Side-chain recognition between a minibinder and MacB

The target was the macrolide export ATP-binding/permease protein MacB, represented by this sequence: MEHLIELKDVYKIYQMGDETVHALDGVSLTIDQGEFVAIVGSSGSGKSTAMNIIGCLDVPTTGTYHLGGIDVSTMDDDQQAEIRNKMLGFIFQQYNLIPKLSVLENVELPLLYAGLDAAERRERAMSSLSRVGLRDKCKNLPSQLSGGQQQRVSIARALAGNPSVILADEPTGALDSRTGREVLSFLQKLNREGDTVVLITHDNSIAVRAKRIVRLQDGRIIYDGDARDPRAVVQPEELLGDDESGFDGADAGEGAAV

The starting design was a minibinder of 94 residues: RRLGPFNDDDPDDREARELLIAVLLVLAQAVSWRGSSPDLKQVGEVLIQVINEVLAKKINSPDEALAAFEARVKDTAAARDAIRKLKYFLKKHF

Here is the predicted structure of the unmutated complex.
Amino acid sequence: MEHLIELKDVYKIYQMGDETVHALDGVSLTIDQGEFVAIVGSSGSGKSTAMNIIGCLDVPTTGTYHLGGIDVSTMDDDQQAEIRNKMLGFIFQQYNLIPKLSVLENVELPLLYAGLDAAERRERAMSSLSRVGLRDKCKNLPSQLSGGQQQRVSIARALAGNPSVILADEPTGALDSRTGREVLSFLQKLNREGDTVVLITHDNSIAVRAKRIVRLQDGRIIYDGDARDPRAVVQPEELLGDDESGFDGADAGEGAAV
Amino acid sequence: RRLGPFNDDDPDDREARELLIAVLLVLAQAVSWRGSSPDLKQVGEVLIQVINEVLAKKINSPDEALAAFEARVKDTAAARDAIRKLKYFLKKHF
Repeated sequence: MEHLIELKDVYKIYQMGDETVHALDGVSLTIDQGEFVAIVGSSGSGKSTAMNIIGCLDVPTTGTYHLGGIDVSTMDDDQQAEIRNKMLGFIFQQYNLIPKLSVLENVELPLLYAGLDAAERRERAMSSLSRVGLRDKCKNLPSQLSGGQQQRVSIARALAGNPSVILADEPTGALDSRTGREVLSFLQKLNREGDTVVLITHDNSIAVRAKRIVRLQDGRIIYDGDARDPRAVVQPEELLGDDESGFDGADAGEGAAV
Repeated sequence: RRLGPFNDDDPDDREARELLIAVLLVLAQAVSWRGSSPDLKQVGEVLIQVINEVLAKKINSPDEALAAFEARVKDTAAARDAIRKLKYFLKKHF
């Protein structure tokens, strides 16, 4: 059986002046179609590096990455751009809507890049807007929308290409808590409708909204399991020291859920 | 494909303008995804400036867009990488 995302022994090594940094230090990870996975970790954990590799913005130093069965680990920039456009939908922390283009025109942009004709672009863009409940706003400008509506347009743009994987990097990192909950609710909805969702966050209260948590520390996976398991939100030291006894790692993250 | 300068009375040139905006936006999204360092933020901000000028018809060709971008970014590793990628994307689509 072939996985949708398959990392095998992935290392990512950077030269930082005189220092060699192992941003990823032997990461193996599989994600299947229809999963909802949160990749979590603190600054310096390797989570952004992992998401850049998964997002086909970078390649492993060593190890392999297959996306939909396609070996992407040795692709050049041209090949990476094609795979990103074809298979990945990015949900950005910033909306990045073009103010002078209508809602519909903003959603059509990735489809124009993909080379779809005007009729197909419009059909797909309108379908995506229906999924986020904004079909009736298709002729509006972004300035006529609330921040939450603008975020839903950004989500519709990510969906328009019918991606194999939806990727969200700190999707609530710069948002107030209400707008952040709306984004998470939409990601949960997309997953319930069958989409594969991978999000990155440092915030346990966001991560528990996924179904599976993969926790990174120092470029290595230290937990991979059900998001509802109390161990999913425990600090790394607590996992190592208290794994089989008085487990209490759910105290702060779950109790503070927003 | 149309290399410009764009004549908006021509439907094909209007579509080429939209394609130029799409190319610039794809790069801006990729830069935003990689992180929020000051260097990456500067690259992204300049890409948005160039997009706005294409929309305002102050920039009317892929070559003008590249020149405007090159002229405005700080000389950093992030900017050099973005310039290389923008050149590649423009050549591929125009």

The site combined a largely nonpolar surface with charged edges. The binder's first helix lay against target Leu109, Leu112 and Tyr113, and placed Trp33 in a pocket whose lining included target Met51, Leu57, Phe90 and Phe92. Its second helix met the target loop bearing Ile98 and Leu101, and its fourth faced an acidic patch formed by target Asp77, Asp78 and Glu82.

All structures and binding effects described here were model predictions, not experimental findings. Each variant carried substitutions in the binder and was compared with the parent sequence, meaning the best design up to that point.

In simulations of the complex, the Trp33Ser variant was predicted to bind less favorably than the parent sequence. The tryptophan had rested against target Met51, Leu57, Phe90, Phe92 and the strand from Leu167 to Asp169. The variant could not be placed reliably on the target, so its contacts were unknown, but a small polar side chain presumably could not fill this pocket. Trp33 was retained.

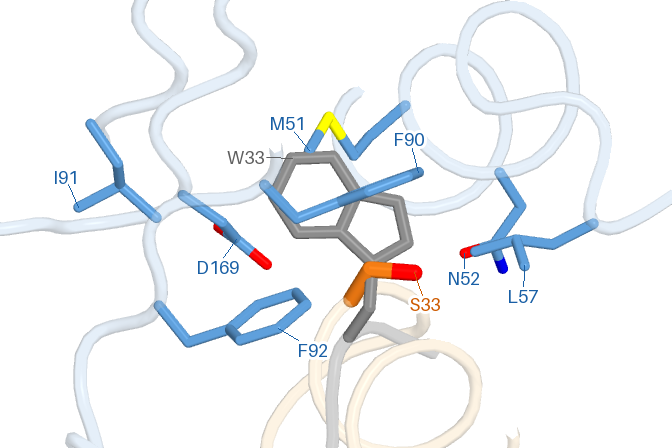
Trp33Ser is shown near target Met51, Leu57, Phe90 and Phe92, with the old side chain in gray, the new one in orange and target residues in blue. Throughout, dashed lines are the polar contacts of just the one model drawn; the description keeps to bonds found in a majority of the models.

For the variant combining Ser32Arg and Lys85Phe, predicted affinity was lower than for the parent sequence. Binder Ser32, on the first helix, had only grazed target Phe92 and Asn96, and Lys85, on the fourth, had scarcely reached target Asp77. No dependable binding geometry emerged. Arginine may have crowded the loop, or phenylalanine may have suited the acidic patch poorly, but the effects could not be separated. Neither substitution was kept.

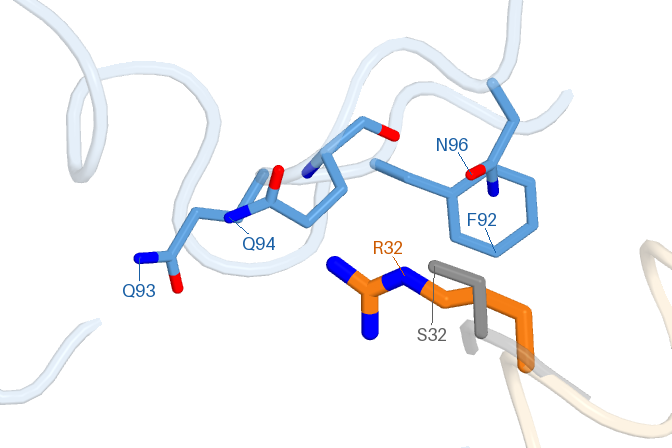
Ser32Arg is shown with target Phe92, Gln93, Gln94 and Asn96.

Glu18Arg and Ser32Gln together appeared to boost computed binding greatly. Where serine had made little contact, Gln32 lay against target Phe92 and formed hydrogen bonds to Asn96 and the backbone of Gln94. Earlier in the same helix, position 18 exchanged one like-charge pairing for another: glutamate had been near target Glu105, and arginine was now near target Arg121. Binder Leu25 also gained contact with target Arg157. The long, neutral amide of glutamine offered the more evident explanation, although neither substitution was tested alone. Both entered the parent sequence.

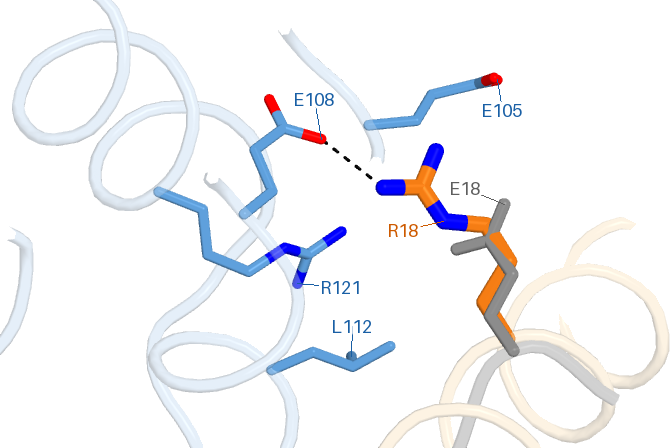
Glu18Arg is shown with target Glu105, Glu108, Leu112 and Arg121.

When Tyr88Lys was tried, modelled binding rose. This fourth-helix position touched target Asp78 both before and after, so the contacts alone did not explain the gain. A positive side chain plausibly complemented the acidic patch better than an aromatic ring, even though no salt bridge appeared at this position in the variant. Lys88 was carried forward.

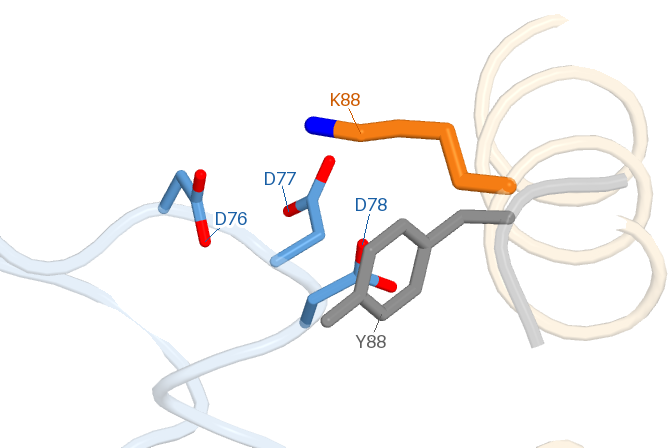
Tyr88Lys is shown with target Asp76, Asp77 and Asp78.

Once Lys92His was in the sequence, predicted affinity was essentially unchanged. The lysine, a turn farther along the fourth helix, had touched target Asp78 and formed a salt bridge with Glu82. Histidine kept only the Asp78 contact, which suggested that the bridge contributed little, as is common for ion pairs exposed to water. The parent sequence kept Lys92.

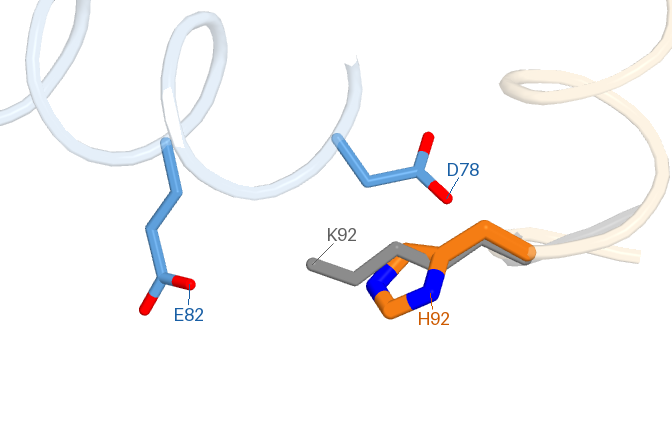
Lys92His is shown with target Asp78 and Glu82.

His93Trp yielded a binder expected to grip the target less firmly. Both rings lay against target Tyr113 from the end of the fourth helix, and no change in contacts accounted for the loss. The larger indole may simply have been harder to accommodate there. His93 remained.

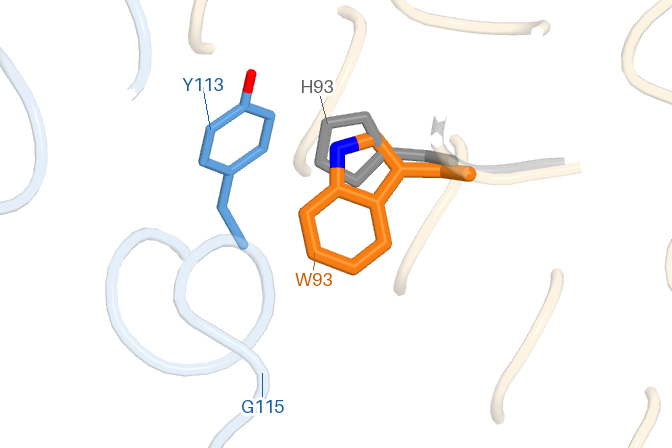
His93Trp is shown with target Tyr113 and Gly115.

In the simulated complex, the Val26Leu variant was predicted to bind about as favorably as the parent sequence. Leucine preserved the contact between this first-helix position and target Tyr113, while binder Ile48 came to touch target Asn96. The extra nonpolar bulk apparently offered no net advantage, and Val26 stayed.

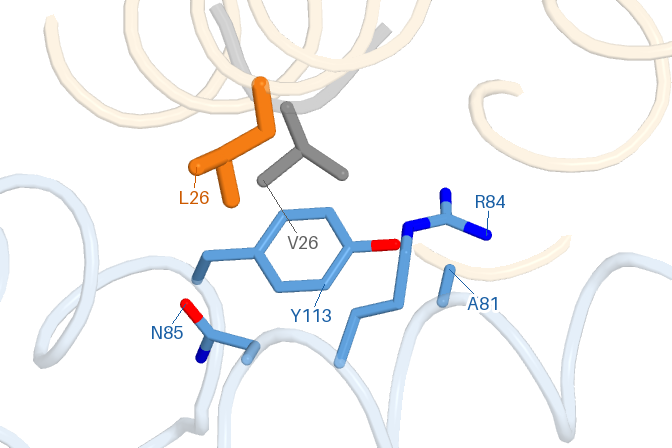
Val26Leu is shown with target Ala81, Arg84, Asn85 and Tyr113.

The Trp33Phe variant had a lower computed affinity than the parent sequence. Phenylalanine still met target Met51, Leu57, Phe90, Phe92 and Asp169, but no longer reached Asn52, Leu167 or Ala168. Lacking a ring NH, it also lost the hydrogen bond that tryptophan made to the backbone of target Met51. Taken with the serine variant, this implied that the pocket favored the full size of the indole and perhaps its hydrogen-bond donor. Tryptophan was again retained.

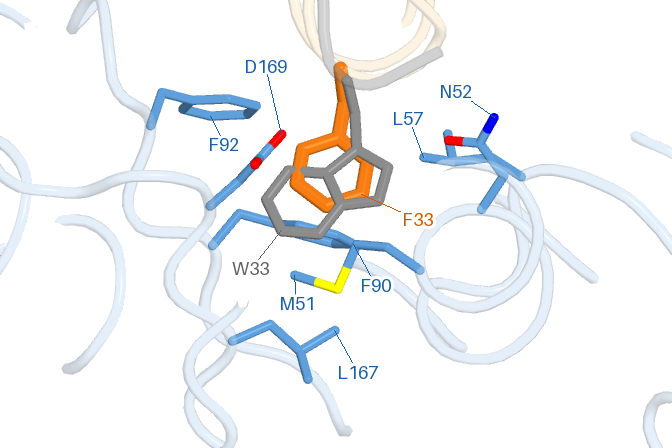
Trp33Phe is shown with target Met51, Asn52, Leu57, Phe90, Phe92, Leu167 and Asp169.

As modelled, Leu55Ala appeared to strengthen binding. On the second helix, leucine had leaned on target Leu101, whereas alanine touched Lys100. Binder Ile21 now reached target Leu101, and binder Ile48 met target Asn96. The smaller side chain may have let both helices settle more closely against the loop, so that trimming one residue improved the fit of others. Ala55 joined the parent sequence.

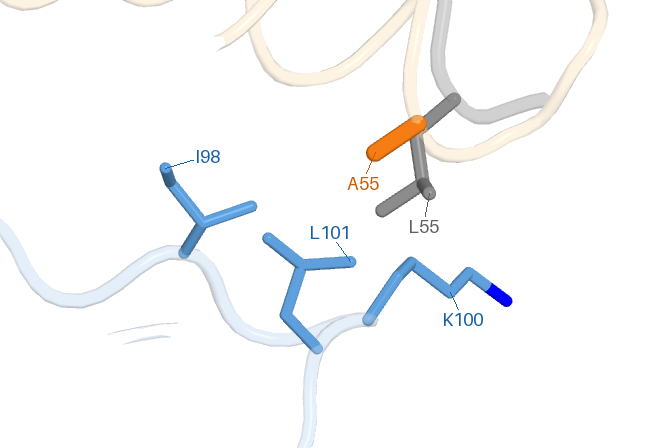
Leu55Ala is shown with target Ile98, Lys100 and Leu101.

Glu15Asp and Phe89Arg were tried together, and predicted binding held steady. On the first helix, aspartate preserved the salt bridge to target Arg121. On the fourth, phenylalanine had covered target Asp77, Asp78 and Ala81, while arginine formed salt bridges with both aspartates but approached the positive target Arg84. Binder Ala56 and Asp81 also gained contacts with target Lys100 and Val258, respectively. Repulsion and lost packing may have offset the new attractions, although the paired change left individual effects unresolved. Neither substitution was adopted.

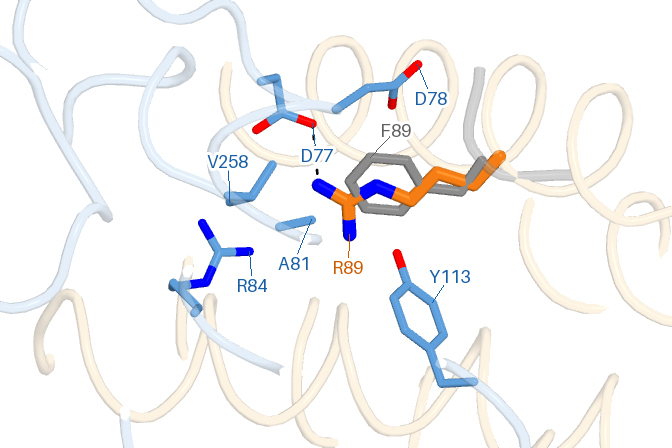
Phe89Arg is shown with target Asp77, Asp78, Ala81 and Arg84.

With Lys92Asn in place, computed affinity stayed about the same. In the current parent sequence, Lys92 only brushed target Asp78 and Glu82. Asparagine formed a hydrogen bond to Asp78, and binder Lys88 gained a salt bridge to that same target residue. These polar contacts may have done little more than replace interactions with water, and the substitution was set aside.

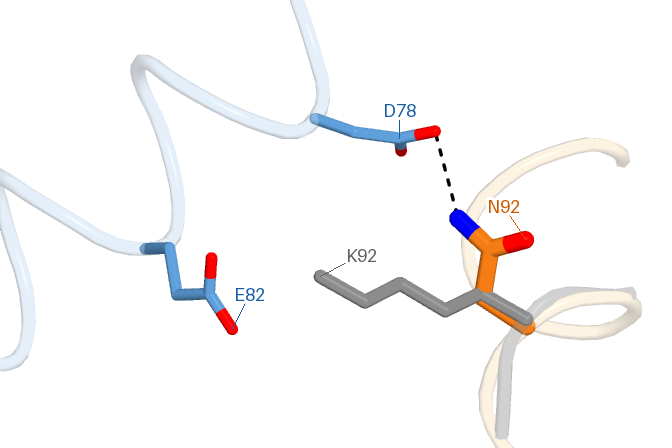
Lys92Asn is shown with target Asp78 and Glu82.

Ala55Glu gave a binder predicted to hold the target less firmly. Alanine had touched only target Lys100, whereas glutamate spread across Ile98, Pro99 and Lys100 and formed a hydrogen bond to the Lys100 backbone. Binder Ile21, however, lost its contact with target Leu101. That contact had also been absent with leucine at position 55, suggesting that larger side chains held the loop away from the first helix. Partial burial of a charge may have added to the cost. Ala55 was kept.

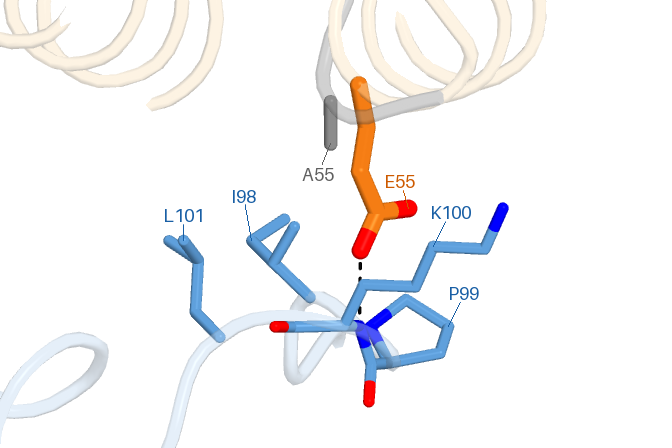
Ala55Glu is shown with target Ile98, Pro99, Lys100 and Leu101.

In simulations, the Val26Asp variant was predicted to bind roughly as well as the parent sequence. Aspartate maintained the contact with target Tyr113 and added a salt bridge to target Arg84. Elsewhere, binder Leu25 parted from target Leu109, and binder Arg34 from target Leu57. The new ion pair and the lost packing may have balanced, and valine was left in place.

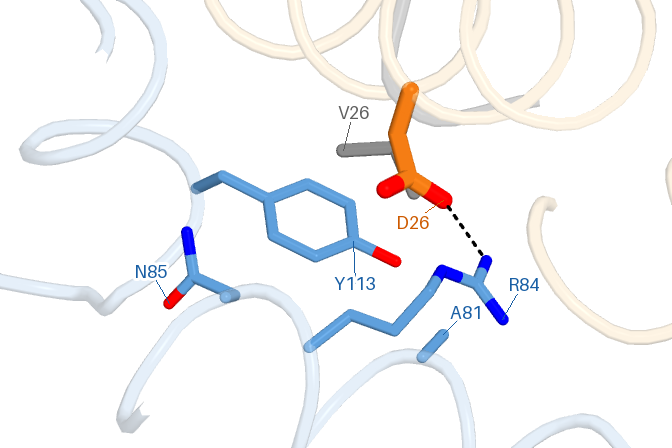
Val26Asp is shown with target Ala81, Arg84, Asn85 and Tyr113.

For the Lys92Tyr variant, predicted affinity was similar to that of the parent sequence. Lysine had made glancing contact with target Asp78 and Glu82, and tyrosine merely skimmed Asp78. As with histidine and asparagine, the result pointed to a peripheral position where side-chain identity mattered little. The parent sequence was unchanged.

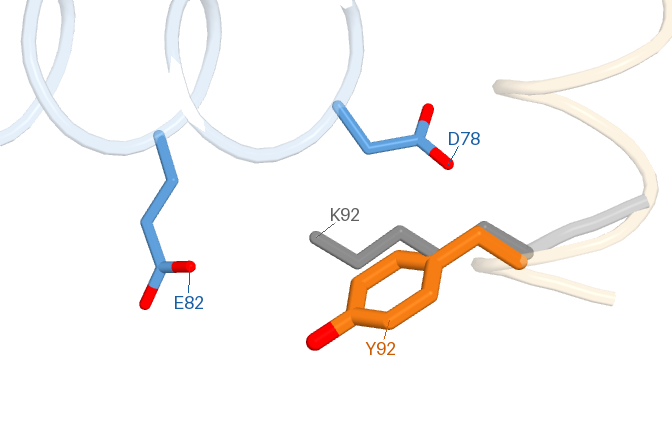
Lys92Tyr is shown with target Asp78 and Glu82.

The highest-ranked design of the series carried Glu18Arg, Ser32Gln, Leu55Ala and Tyr88Lys. It was predicted to bind far better than the starting design, and its interface was modelled with confidence.

Its sequence was: RRLGPFNDDDPDDREARRLLIAVLLVLAQAVQWRGSSPDLKQVGEVLIQVINEVAAKKINSPDEALAAFEARVKDTAAARDAIRKLKKFLKKHF

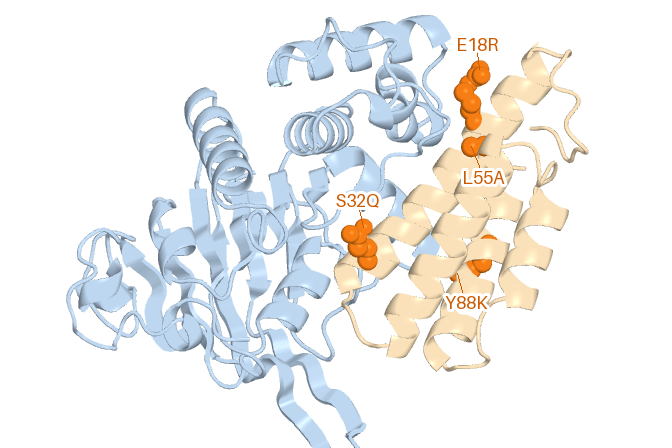
The whole final complex is shown with the target in pale blue, the binder in pale orange and the side chains that differ from the start as orange spheres.

The predictions favored a binder whose first helix carried most of the interface. Tryptophan at position 33 occupied the pocket around target Met51, Phe90 and Phe92, while nonpolar side chains at binder positions 19, 21, 22, 23 and 25 covered the surface around target Leu109, Leu112 and Tyr113. Glutamine at 32, favored in combination with arginine at 18, supplied hydrogen bonds to the adjacent target loop, and an acidic residue at 15 paired with target Arg121. On the other helices, the preferred choices were a small side chain at 55 and lysine over tyrosine at 88, near the acidic patch. Binder positions 26 and 92 tolerated every replacement tried.

The predictions argued against shrinking binder Trp33, enlarging Ala55, placing tryptophan at 93, or combining arginine at 32 with phenylalanine at 85. Added salt bridges and hydrogen bonds did not reliably raise predicted affinity, and were best weighed against the packing lost elsewhere in the interface.